# Editing a minibinder against a Loccivirinae KTSC domain-containing protein

Target sequence: MVAIGERWKFDSAQVDFTIVSLDEEWAYYRMNWNEVQRQSWLNNPVTEYYIDGYGGSYAKTRYHDPDQICKVRLSSFENGNVVRSE

Starting binder: MREEFSNEHIDLVVEPEGDEVVIRAIVYKPEGKEELEFIYPIDIFINRFDVVMRVIKRVLREALSFLPKSVVEDILEKIERVLRRFKRELQ

Every structure and binding effect described here is a computational prediction, not a measurement.

## Design 1: E31->H and K33->L

Q: The parent sequence, meaning the best binder so far, is initially the starting one. Its loop residue E31 rests against target W33 and W41 and pairs backbones with D65. Its strand residue K33 lies against target Y63 and pairs backbones with it. With E31->H and K33->L, is predicted binding stronger or weaker?

A: Weaker. No reliable pose emerges, and either edit could be responsible.

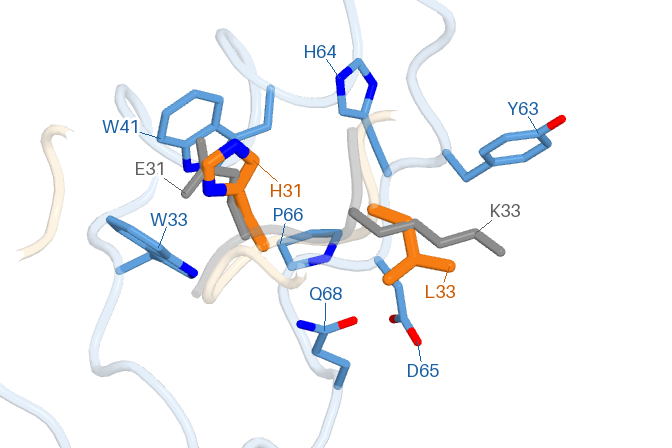
E31->H and K33->L near target W33, W41, Y63 and D65, with old side chains gray, new ones orange and target residues blue. The close-ups each come from a single predicted structure, whose polar contacts are dashed; some don't hold up in repeat predictions, and the text doesn't count them.

## Design 2: P30->Y and L36->W

Q: Binder loop residue P30 nestles against target M31 and W33, and its backbone hydrogen-bonds to Q68. Strand residue L36 contacts target K60. Is P30->Y with L36->W predicted to bind more tightly or more loosely than the parent sequence?

A: Far more loosely, with no dependable placement. Either large aromatic side chain might crowd the interface.

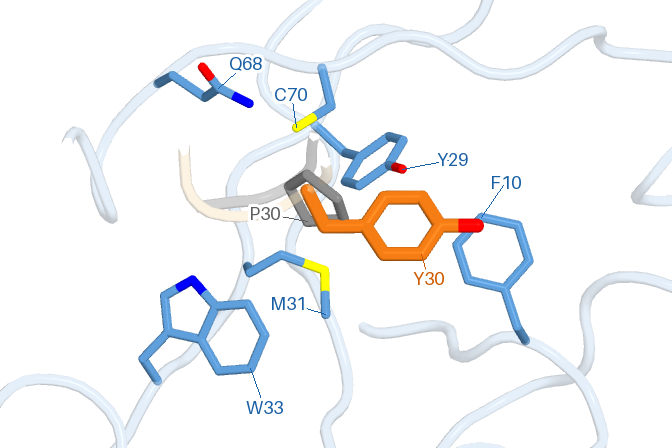
P30->Y near target M31, W33 and Q68.

## Design 3: P30->A and V51->M

Q: P30->A removes the ring beside target M31 and W33, while V51->M lengthens a helix residue touching target Y54. Is affinity likely to rise or fall?

A: It is predicted to fall sharply, and the pose is uncertain. Both large and small replacements for P30 have accompanied losses, hinting that proline's shape matters, though neither is tested alone.

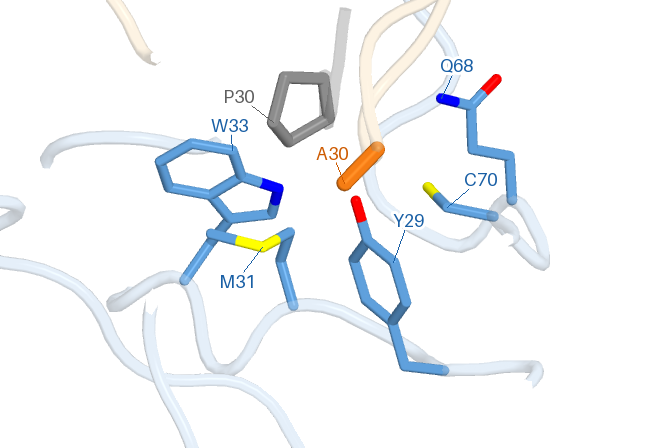
P30->A laid onto the parent's pose, near target M31, W33 and Q68.

## Design 4: K33->L and I44->V

Q: Binder K33 lies along target Y63, whereas helix residue I44 only grazes target Y54. Which describes predicted binding with K33->L and I44->V, stronger or weaker?

A: Weaker, without a trustworthy pose. K33->L, shared with design 1, is the likelier cause: branched leucine may fit the tyrosine less well than lysine's long chain.

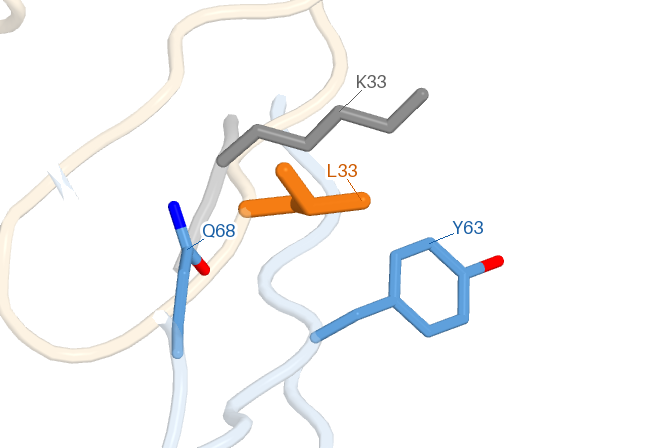
K33->L near target Y63 and Q68.

## Design 5: K29->L and I39->T

Q: Binder K29, in the loop, hydrogen-bonds through its backbone to target Q68, and strand residue I39 pairs backbones with target S57. Would you expect K29->L with I39->T to bind more tightly or more loosely?

A: Neither; predicted binding is about the same. Both backbone interactions survive, probably because they need no particular side chain. Binder G32 gains a backbone hydrogen bond to target Q68, while binder V55 loses contact with target Y58.

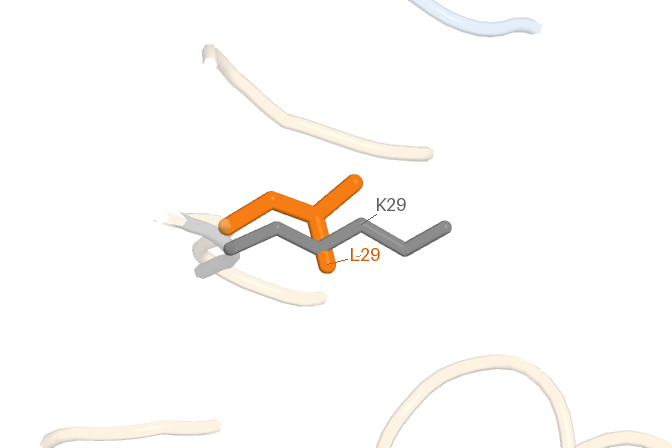
K29->L, with no target residue close enough to be drawn.

## Design 6: E31->D and E35->N

Q: Binder E31 reaches target W33 and W41. Strand residue E35 pairs backbones with target T61 and both touches and hydrogen-bonds to Y63. Are E31->D and E35->N likely to gain or lose affinity?

A: A large loss is predicted, with the pose unresolved. Aspartate keeps the charge but shortens the reach, and asparagine is less suited to a strand; either could matter.

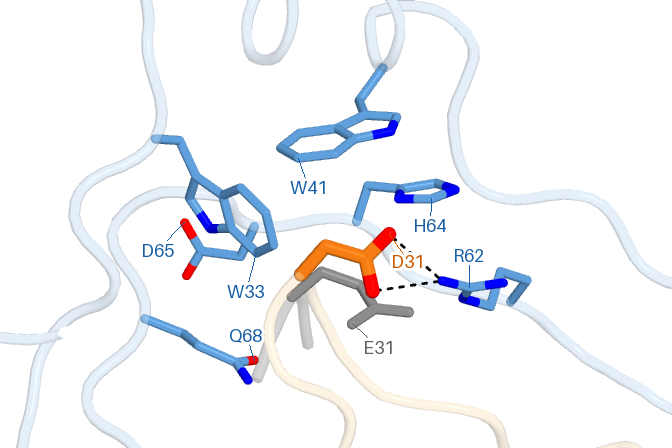
E31->D near target W33, W41 and D65.

## Design 7: I39->V and Y40->D

Q: In the binder strand, I39 pairs with target S57, while Y40 hydrogen-bonds to target D52 and rests against D52 and G56. After I39->V and Y40->D, is computed binding stronger or weaker?

A: Much weaker, and no convincing pose is found. Position 39 accepted threonine earlier, so suspicion falls on Y40->D, which removes the ring and puts a negative charge near target D52.

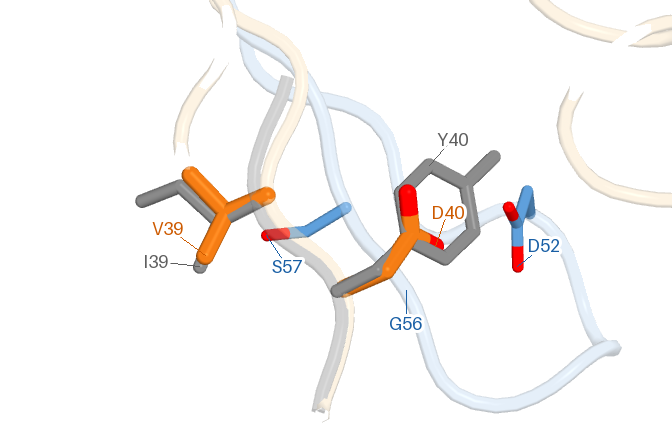
I39->V and Y40->D laid onto the parent's pose, near target D52, G56 and S57.

## Design 8: E31->R and I39->T

Q: E31->R reverses the charge beside target W33 and W41, and I39->T alters the residue paired with target S57. Does the modelled binder hold more tightly or more loosely?

A: Far more loosely, with no reliable placement. I39->T appeared tolerable in design 5, which points toward arginine. Histidine, aspartate and arginine all accompany losses at position 31, suggesting that glutamate's length and charge together suit this spot.

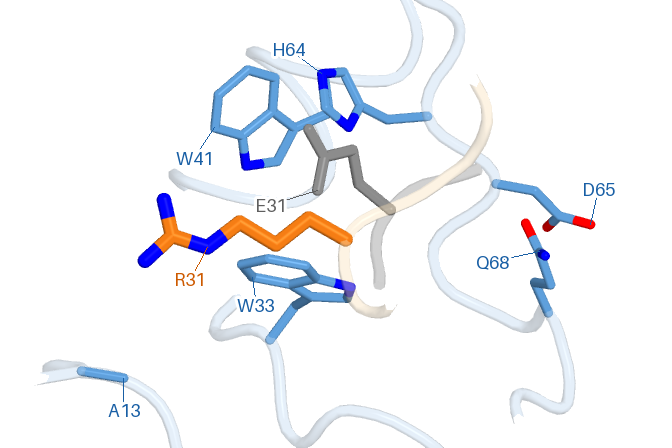
E31->R near target W33, W41, H64 and D65.

## Design 9: L67->E

Q: Binder loop residue L67 sits against target F10, as does its neighbor F66. Is L67->E likely to raise or lower affinity?

A: It is predicted to lower it greatly, leaving the pose uncertain. Glutamate is a poor partner for an aromatic ring, and the remaining contacts in this parent sequence apparently cannot make up for the leucine.

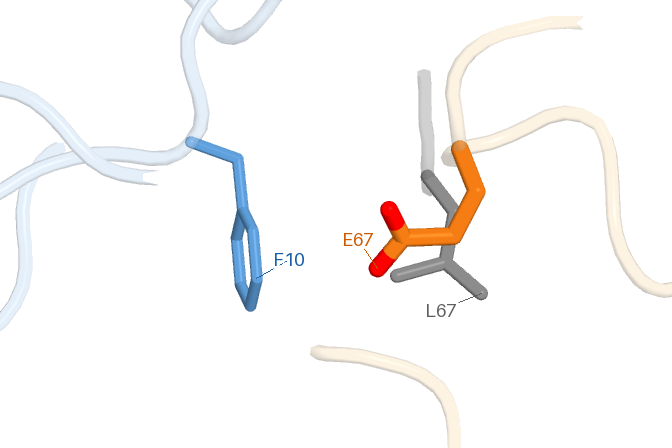
L67->E beside target F10.

## Design 10: V59->K and V71->S

Q: Binder V59 and V71, on different helices, touch target Y58 and N81 respectively. With V59->K and V71->S, is predicted binding stronger or weaker?

A: Much weaker, without a credible pose. Both edits replace nonpolar side chains with polar ones, which could disturb the interface or the binder's own fold.

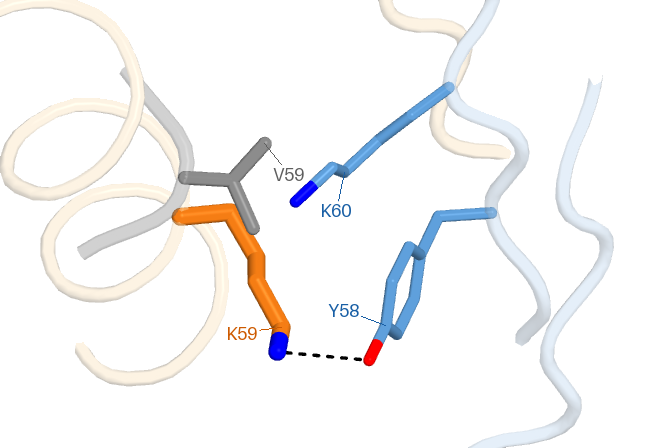
V59->K near target Y58 and K60.

## Design 11: V71->T

Q: Binder V71 leans on target N81. Would you expect V71->T to bind more tightly or more loosely than the parent sequence?

A: More loosely, by prediction. T71 makes no lasting target contact, and binder P68 loses touch with target D11. Threonine is nearly valine's shape, so its polarity is the likely problem, consistent with serine in design 10.

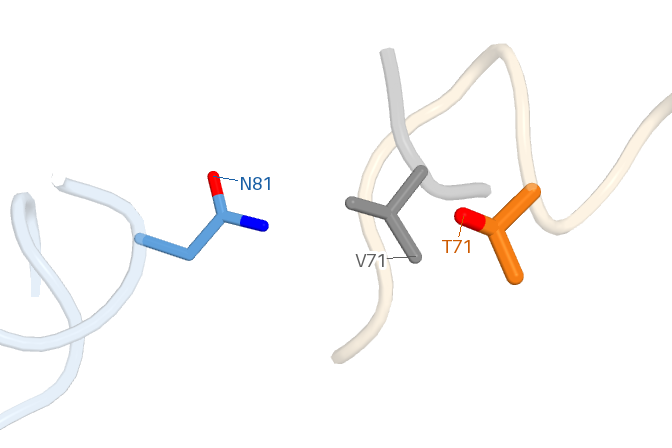
V71->T beside target N81.

## Design 12: E37->M and F66->W

Q: Binder strand residue E37 pairs backbones with target A59, and loop residue F66 contacts target F10. Are E37->M and F66->W likely to gain or lose affinity?

A: A gain is predicted, and this becomes the parent sequence. M37 keeps the pairing and W66 keeps the F10 contact, while binder P68 loses target D11. Tryptophan's broader ring may help, but the contacts show no clear cause and the edits are not separated.

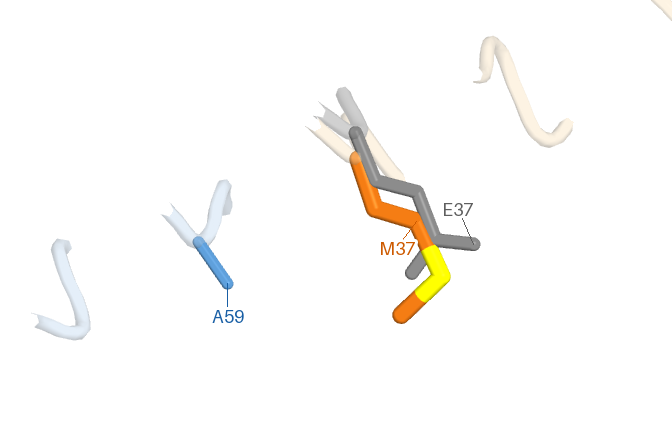
E37->M beside target A59.

## Design 13: R48->K

Q: Binder loop residue R48 only brushes target Y54. Does R48->K make computed binding stronger or weaker?

A: Neither; it is about equal, and the edit is not kept. K48 has no persistent target contact, so a charge-preserving change at this margin seems to matter little.

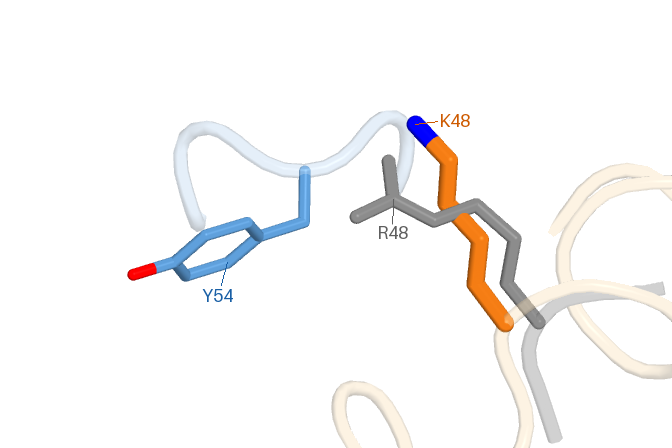
R48->K near target Y54.

## Design 14: M37->E and L67->E

Q: M37->E restores the original residue paired with target A59, and L67->E replaces a leucine touching target F10. Is this design predicted to bind more tightly or more loosely?

A: More tightly, and both edits are carried forward. E37 keeps its pairing, and E67 has no stable target contact. Binder W66 now also reaches target M31 and W33, and binder E31 gains target H64.

This sequence differs from design 9 only by F66->W, so tryptophan is what makes E67 acceptable. Its wider contacts plausibly replace what leucine supplied.

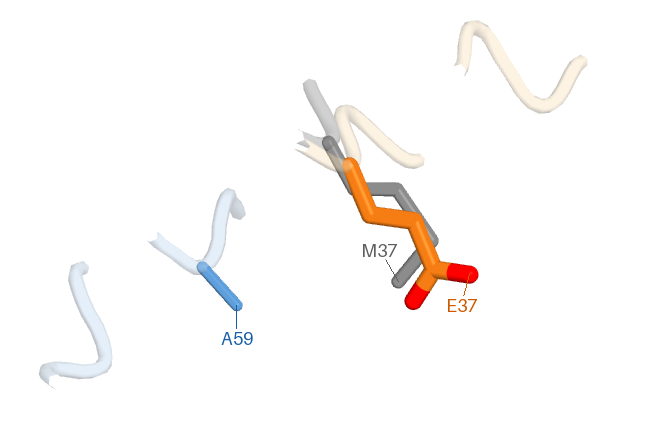
M37->E beside target A59.

## Design 15: P30->R and G32->A

Q: Binder P30 fits against target M31 and W33, while G32 in the same loop skims target Y63, H64, D65 and Q68. Are P30->R and G32->A likely to increase or reduce affinity?

A: A steep reduction is predicted, with no dependable pose. Proline restricts the backbone and glycine permits unusual angles, so either edit could distort the loop.

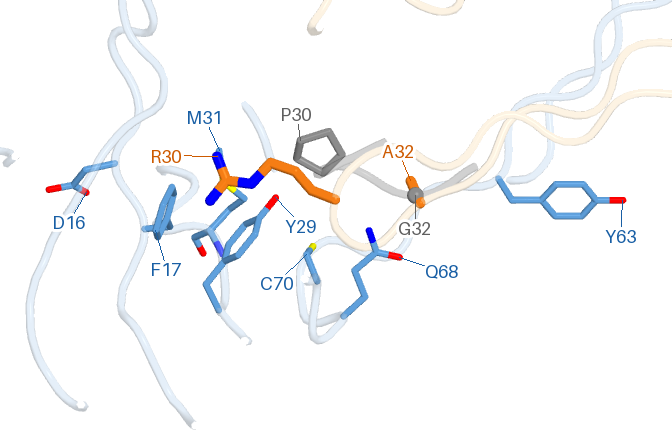
P30->R and G32->A laid onto the parent's pose, near target M31, Y63 and Q68.

## Design 16: L36->N

Q: Binder strand residue L36 rests on target K60. With L36->N, is predicted binding stronger or weaker?

A: Stronger, and this becomes the parent sequence. N36 only grazes target A59 and K60, and binder E35 loses its hydrogen bond to target Y63, so the contacts do not explain the gain. A small polar residue may simply sit more comfortably beside the lysine.

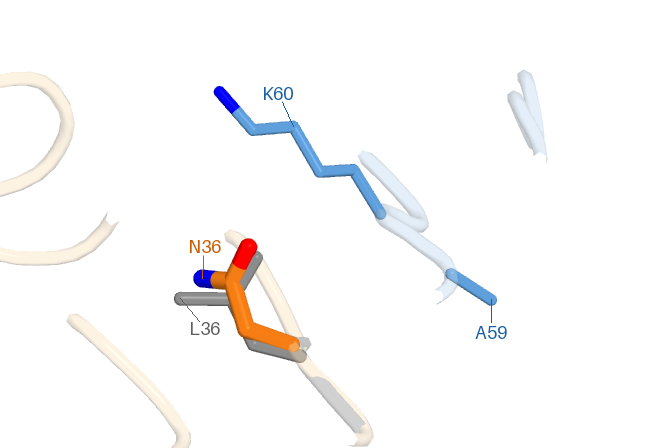
L36->N near target A59 and K60.

## Design 17: K33->N

Q: Binder K33 pairs backbones with target Y63 and lies against it. Would you expect K33->N to bind more tightly or more loosely?

A: Far more loosely, by prediction, and the pose becomes uncertain. This lone edit shows that the side chain matters despite the backbone pairing. Asparagine, like leucine earlier, probably lacks the reach to lie along the tyrosine.

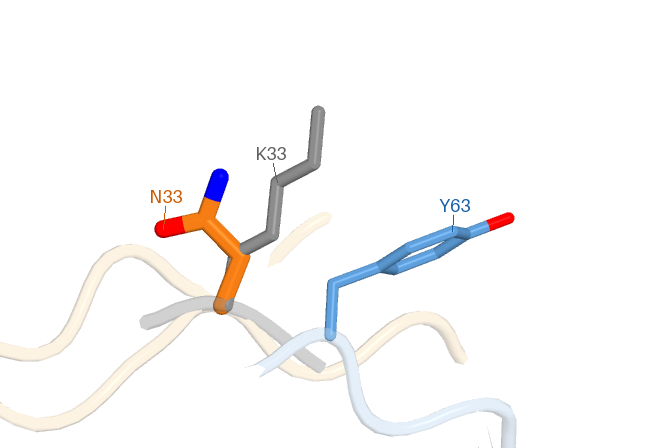
K33->N laid onto the parent's pose, beside target Y63.

## The best design and what the target favors

Design 16 is the best overall, carrying L36->N, F66->W and L67->E. It has a confidently modelled interface and is predicted to bind far better than the starting binder.

Its sequence: MREEFSNEHIDLVVEPEGDEVVIRAIVYKPEGKEENEFIYPIDIFINRFDVVMRVIKRVLREALSWEPKSVVEDILEKIERVLRRFKRELQ

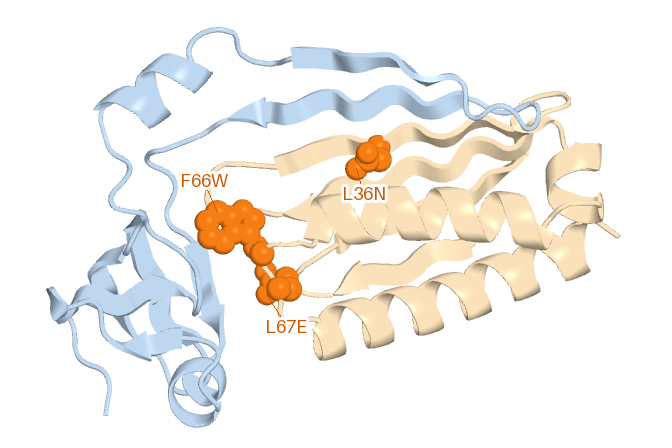
The whole final complex, with the target pale blue, the binder pale orange and side chains that differ from the start as orange spheres.

The predictions favor a binder strand whose positions 33, 35, 37 and 39 pair backbones with target Y63, T61, A59 and S57. Positions 37 and 39 tolerate some variety, whereas 33 favors lysine's long chain, and 36 favors asparagine over leucine.

The preceding loop appears to need compact P30 against target M31 and W33, and glutamate at 31 against W33, W41 and H64, although these positions were only edited in pairs. Tryptophan is favored at binder position 66, spanning target F10, M31 and W33.

At the strand's other end, binder Y40 offers target D52 a ring and a hydrogen bond, while binder F38, V51, V55 and V59 give nonpolar cover around target Y54 and Y58. Binder E8, E34 and E62 form salt bridges with target R73, R62 and K60, though these go untested.

The predictions argue against reshaping the binder loop at 30 to 32, shortening K33, placing an acid at 40, making position 71 polar, or introducing E67 without W66.